# Interface mutations in a minibinder against bacterial dihydrofolate reductase

A helical arginine of the target, bacterial dihydrofolate reductase, offered this 70-residue minibinder both a charged tip to pair with and a hydrocarbon stem to pack against. All structures and outcomes described here were computed, and none was checked by experiment.

Target sequence: MISMICAIGKNREIGFNQKLLWNLPEDMRHFVKVTSGHTVIMGEKTYQSIGKPLPNRKNIVVTLDKNFTAIGCDVRYSLEEVLSEYKNSTEEIFVIGGGTIYRLALPMADKLYLTLVDDAPEADTFFPDYAEFNQIISEEAMDNGQYKFKFVELTR

Starting binder: QTDEEMVEELKERSKNAILILLLQAGMQEGDENLVEEVMRLYMKAKDHEEMLEYAIDFMRRVMARRRARQ

A model of the two together, with the target as the first chain:
């Protein structure tokens, strides 16, 4: 089972200059709760942003760079091959970014964990069009005084 | 994990990566007060250096709790 997890703005904004758009500790708590104990899949740039493997998770880093190293991670060279291993599995795995990895993974994804932030900041990186995921499994509204946002779970 | 290994692990991470580590540690302790404390420390920290300082202190307390349970 292939899931994707991301915080997005009103126009699907996810990043600017390789930085997260929001300071949302509630979203980080949600991320840790949802992904802990599961396999996570990320691109090279997302791994470089976190610097080390996320604890209590199998970390897969997908890259075209044969010289890329990530101690403690499973370094792979084909996202399609990795996702095919989990396509019919009962094990839930999480694609955690970045923008290119989300775009390439979306056609094979079964479920989306989106944090919908009520904001439209400047961005250079966007989550792919997810209109096909129109079945709402779960929805929880949050307001931390600075931002209004929702945790939603979506399927096709 | 030794104190020195823990400090080294934290130093190499960004402010947000430190937050993830502390949330993971607090949740593994099964104490919601620790998770809420991590959230407060993150919001209080003005920069990476301050976050790192809070994180080292928090993790020393968690490690002490773990040792007490052996």

Each mutant was built on and compared with the running best, initially the starting binder. Residues belong to the binder unless assigned to the target.

## 1. Met39→Leu

Met39, in helix 3, lay against target Pro25, Glu26 and Arg29. Leucine was predicted to be tolerated, without benefit, and was not kept. It reached only Pro25, but Glu32 and Val35 gained contacts with target Arg29, perhaps offsetting the loss.

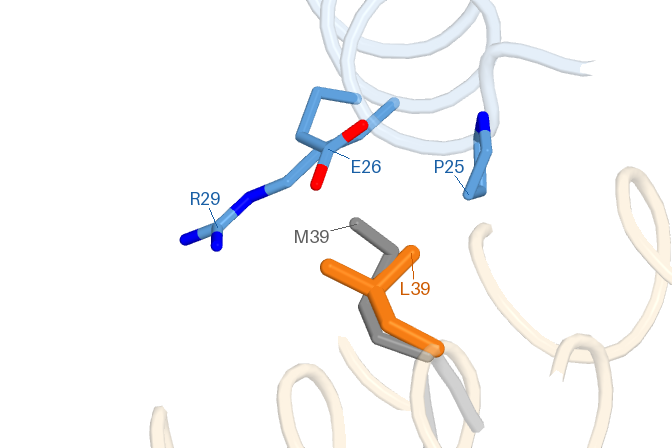
Met39→Leu, with the old side chain gray, the new one orange and target Pro25, Glu26 and Arg29 blue. Here and below, any dashes link polar atoms that lie close in one sampled model; only those that persist from model to model count as bonds in the text.

## 2. Met27→Phe

In helix 2, Met27 touched target Arg29 and Val32. Phenylalanine was predicted to be strongly advantageous and entered the running best. The ring kept both contacts and added target Lys33, while Val35 met target Arg29. A broad, rigid side chain probably covered this helical surface more fully.

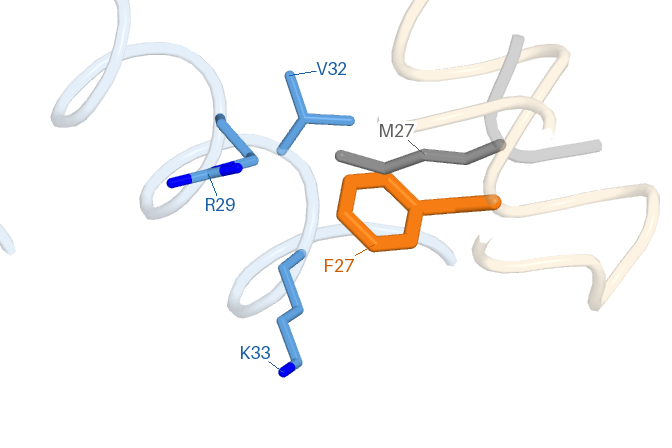
Met27→Phe beside target Arg29, Val32 and Lys33.

## 3. Ile20→Leu, Tyr42→Ile and Met43→Val

Ile20 in helix 2 touched target Val32. In helix 3, Tyr42 and Met43 rested on target Pro25, and Tyr42 hydrogen-bonded to target Asn23. The combination was predicted to be severely damaging and was dropped. Leu20 shifted to target Met28, Ile42 lacked the hydrogen bond, and Val43 had no stable contact. Any of these changes could have contributed.

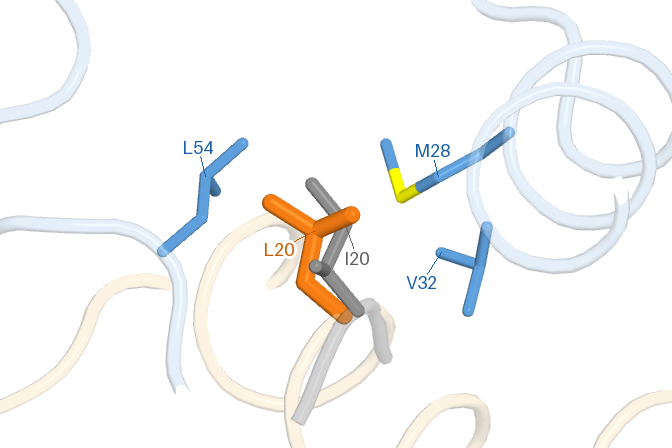
Ile20→Leu with target Met28, Val32 and Leu54.

## 4. Gln24→Tyr

Gln24, in helix 2, contacted target Val32, Pro55 and Asn56 and hydrogen-bonded to target Ser36 and Arg57. Tyrosine was predicted to be tolerated, leaving the running best unchanged. It packed in the same region and hydrogen-bonded to target Thr35 and Arg57, apparently an even exchange.

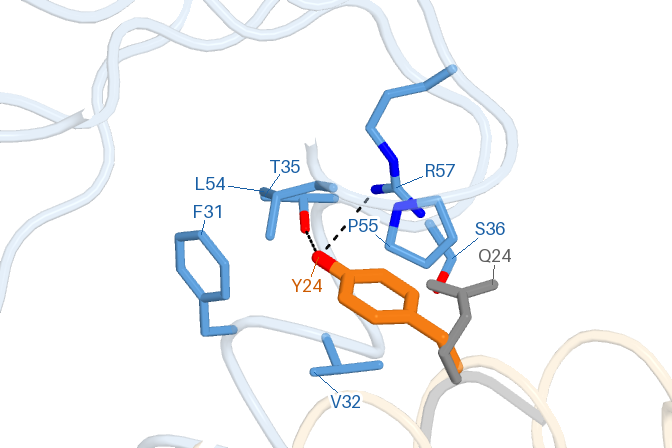
Gln24→Tyr among target residues including Val32, Thr35, Ser36 and Arg57.

## 5. Phe27→Ile

Phe27 spanned target Arg29, Val32 and Lys33. Replacing it with isoleucine was predicted to be highly damaging, so the ring stayed. Isoleucine no longer reached Arg29, suggesting that hydrophobicity was insufficient without the ring's reach and breadth.

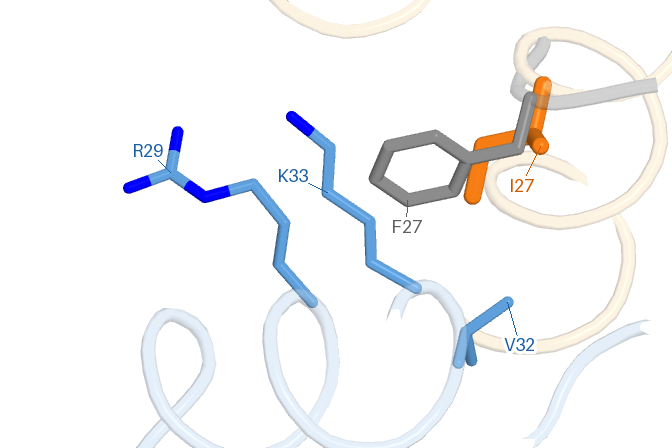
Phe27→Ile against target Arg29, Val32 and Lys33.

## 6. Asn16→Ile

Asn16, early in helix 2, leaned on target Met28. The mutation was predicted to be damaging and was discarded. Isoleucine still touched that methionine, now joined by Ile20, so the contacts did not explain the decline.

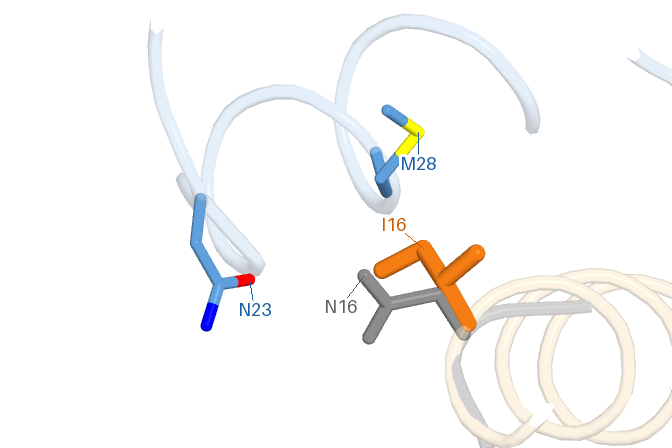
Asn16→Ile near target Asn23 and Met28.

## 7. Arg13→Met, Gln28→Glu and Tyr42→Phe

Loop residue Arg13 lay against target Lys52 despite their like charges, Gln28 in helix 2 grazed target Asn56, and Tyr42 engaged target Asn23 and Pro25. Together the mutations were predicted to be damaging, and none was kept. Met13 and Glu28 retained their neighbors, while Phe42 packed without hydrogen-bonding to target Asn23. The missing hydroxyl was a plausible cause, though not isolated.

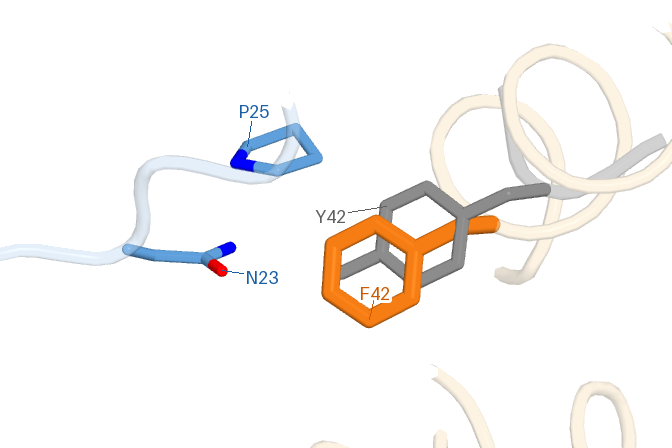
Tyr42→Phe beside target Asn23 and Pro25.

## 8. Glu12→Ala, Phe27→Met and Gln28→Glu

Glu12 in helix 1 formed a salt bridge with target Lys52, Phe27 covered target Arg29, Val32 and Lys33, and Gln28 brushed target Asn56. This set was predicted to be tolerated and did not displace the running best. The bridge and the Lys33 contact disappeared, but Glu28 hydrogen-bonded to target Asn56, and Arg13, Ser14 and Ala17 gained contacts with target Pro53, Ser49 and Ile50, respectively. Gains may have balanced losses.

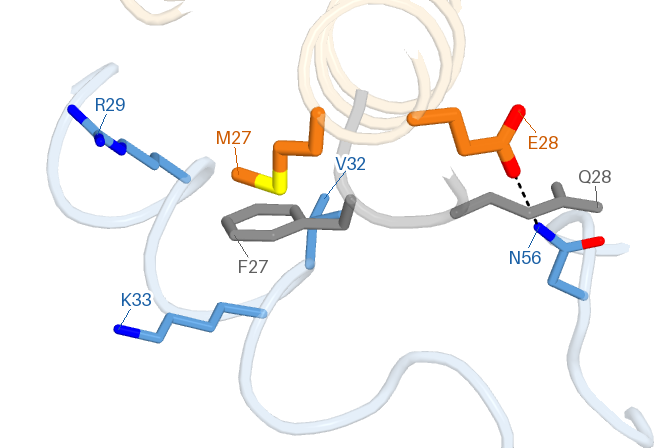
Phe27→Met and Gln28→Glu with target Arg29, Val32, Lys33 and Asn56.

## 9. Leu21→Ser

Leu21, in helix 2, sat against target Pro55. Serine was predicted to be severely damaging and was rejected. It made no lasting contact, and target Lys52 lost its bridge to Glu12 and its packing with Arg13. A nonpolar side chain here may have helped seat the binder along this target loop.

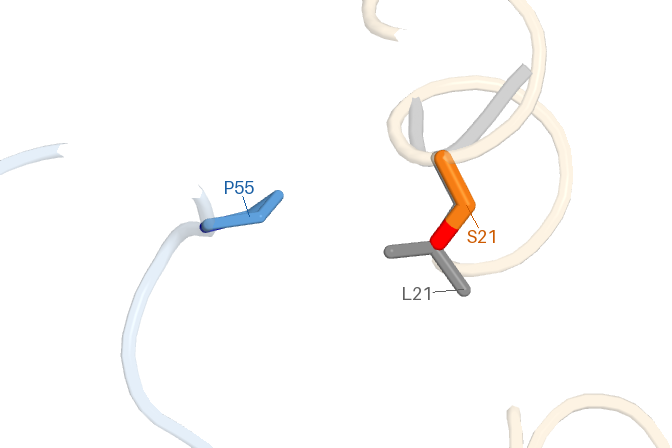
Leu21→Ser next to target Pro55.

## 10. Arg13→Tyr

Arg13 rested on target Lys52, bringing two positive charges close. Tyrosine was predicted to be damaging, and arginine remained. The ring preserved the packing and removed the apparent repulsion, leaving no clear explanation in the contacts.

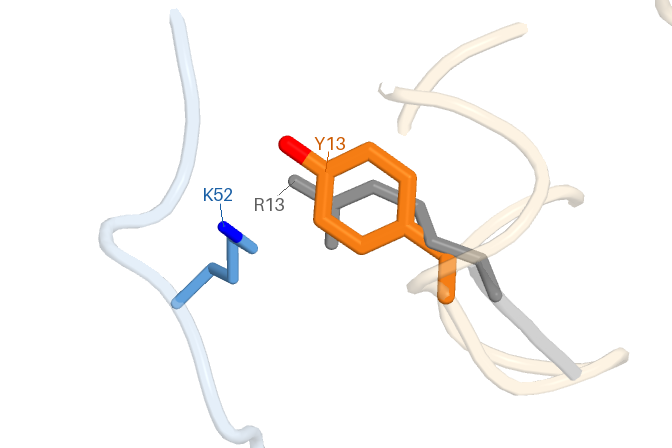
Arg13→Tyr beside target Lys52.

## 11. Glu9→Asp

Glu9, in helix 1, had no persistent target contact. Shortening it to aspartate was predicted to be advantageous, and this mutant became the running best. Asp9 formed a salt bridge with target Lys52, probably because the shorter side chain held its carboxylate in a more suitable position.

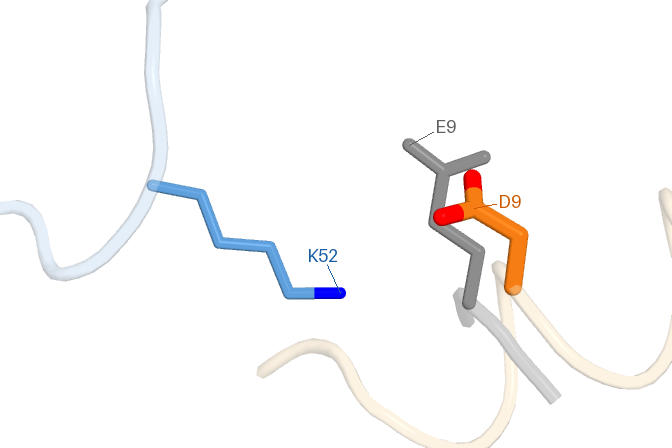
Glu9→Asp with target Lys52.

## 12. Phe27→Met

Phe27 still lay across target Arg29, Val32 and Lys33. On its own, the return to methionine was predicted to be damaging and was not adopted. The Lys33 contact was again lost, supporting the inference that the accompanying mutations had compensated in mutant 8.

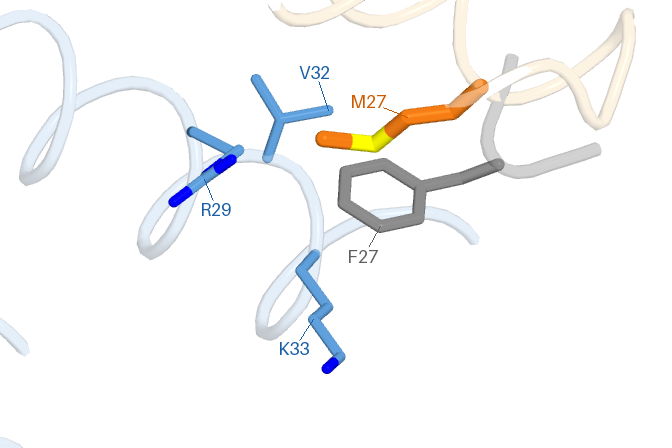
Phe27→Met facing target Arg29, Val32 and Lys33.

## 13. Gln24→Arg

The neutral amide of Gln24 hydrogen-bonded to target Ser36 and Arg57. Arginine was predicted to be strongly damaging, so glutamine was retained. Arg24 bonded to target Ser36 and the backbone of target Asn56, but placed a positive charge near target Arg57. Repulsion likely outweighed those bonds.

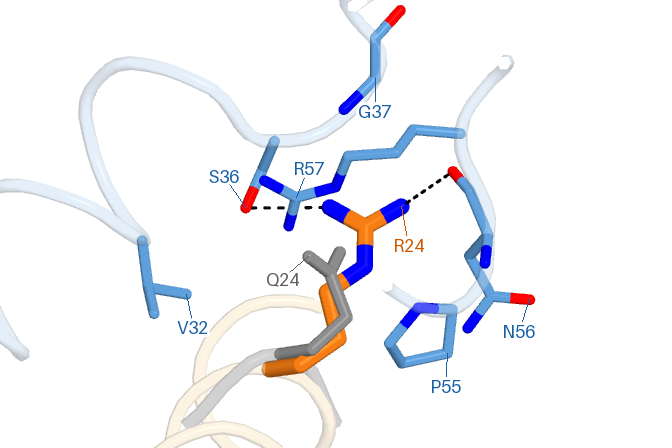
Gln24→Arg among target residues including Ser36, Asn56 and Arg57.

## 14. Gln24→Phe

Besides its hydrogen bonds, Gln24 made packing contacts with target Val32, Pro55 and Asn56. Phenylalanine was predicted to be tolerated, and the running best stood. The ring lay against target Val32, Leu54, Pro55 and Arg57 without hydrogen bonds, suggesting that nonpolar packing could substitute for them.

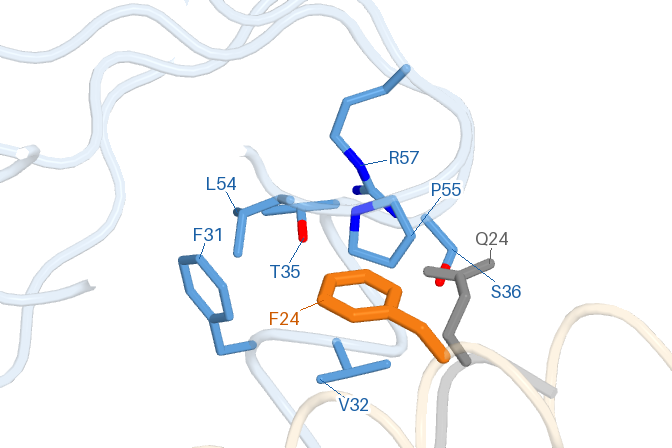
Gln24→Phe with target residues including Val32, Leu54, Pro55 and Arg57.

## 15. Leu21→Val, Glu36→Asp and Met51→Phe

Leu21 now only skimmed target Pro55, Glu36 in helix 3 formed a salt bridge with target Arg29, and Met51 in helix 4 had no regular target partner. The trio was predicted to be advantageous and was carried forward. Each replacement behaved much like its predecessor, although Ile20 gained target Met28. That contact had also appeared in poorer mutants, so the gain remained unexplained and could not be assigned to one mutation.

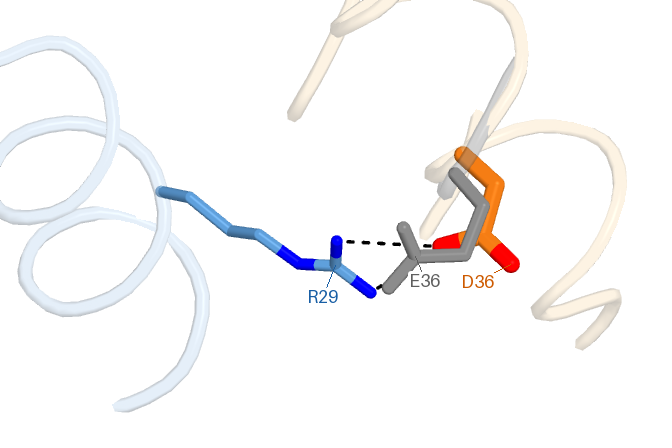
Glu36→Asp beside target Arg29.

## 16. Gln28→Asp

In this running best, Gln28 hydrogen-bonded to target Asn56. Aspartate was predicted to be advantageous and was kept. The bond persisted, Gln24 gained packing with target Asn56 and Met39 with target Glu26, while Phe27 lost target Arg29. The shorter side chain may have let the binder settle more favorably.

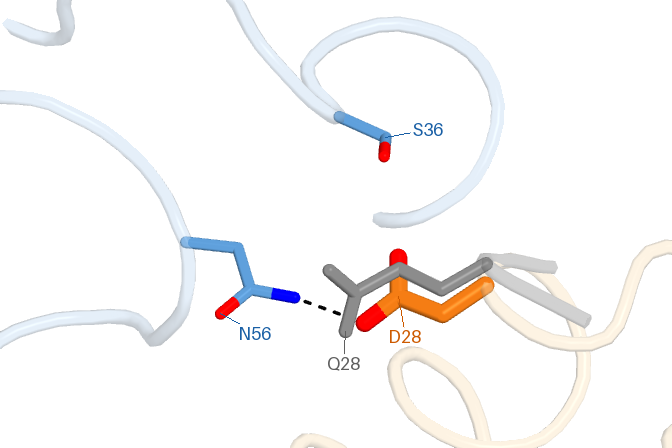
Gln28→Asp near target Ser36 and Asn56.

## 17. Met39→Glu

Met39 stretched across target Pro25, Glu26 and Arg29. Glutamate was predicted to be severely damaging and was discarded. It formed a salt bridge with target Arg29, but gave up the packing and approached the negative charge of target Glu26. Since leucine had been tolerated with reduced packing, repulsion and the loss of target Pro25 were the likelier causes.

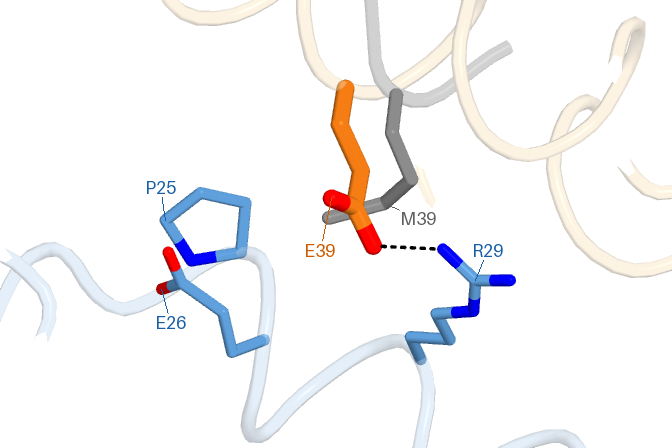
Met39→Glu with target Pro25, Glu26 and Arg29.

## The final design and the target's preferences

Mutant 16 was the best overall, with a large predicted advantage over the start. It carried Glu9→Asp, Leu21→Val, Met27→Phe, Gln28→Asp, Glu36→Asp and Met51→Phe.

Final binder: QTDEEMVEDLKERSKNAILIVLLQAGFDEGDENLVDEVMRLYMKAKDHEEFLEYAIDFMRRVMARRRARQ

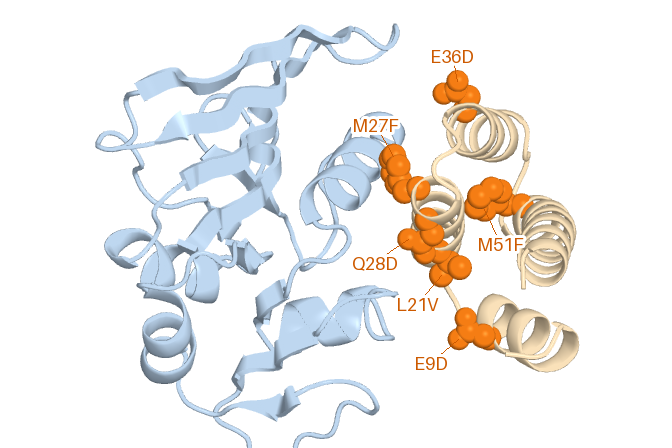
The final complex, with the target pale blue, the binder pale orange and side chains differing from the start as orange spheres.

The predictions favored a nonpolar face on helix 2, where Leu19, Ile20 and Leu23 covered the patch around target Met28 and Val32, and phenylalanine at position 27 outperformed methionine and isoleucine. Position 24 accepted glutamine or an aromatic ring, and position 39 methionine or leucine. Around this core, the favored design placed acids at positions 9 and 12 for target Lys52 and at 32 and 36 for target Arg29, with Asp28 hydrogen-bonding to target Asn56.

The predictions also favored retaining Arg13, Asn16 and a nonpolar residue at 21, and less certainly Tyr42 and Met43, which were changed only in combinations. They disfavored serine at 21 and like charges at two interface positions: a positive side chain at 24, beside target Arg57, and a negative one at 39, beside target Glu26.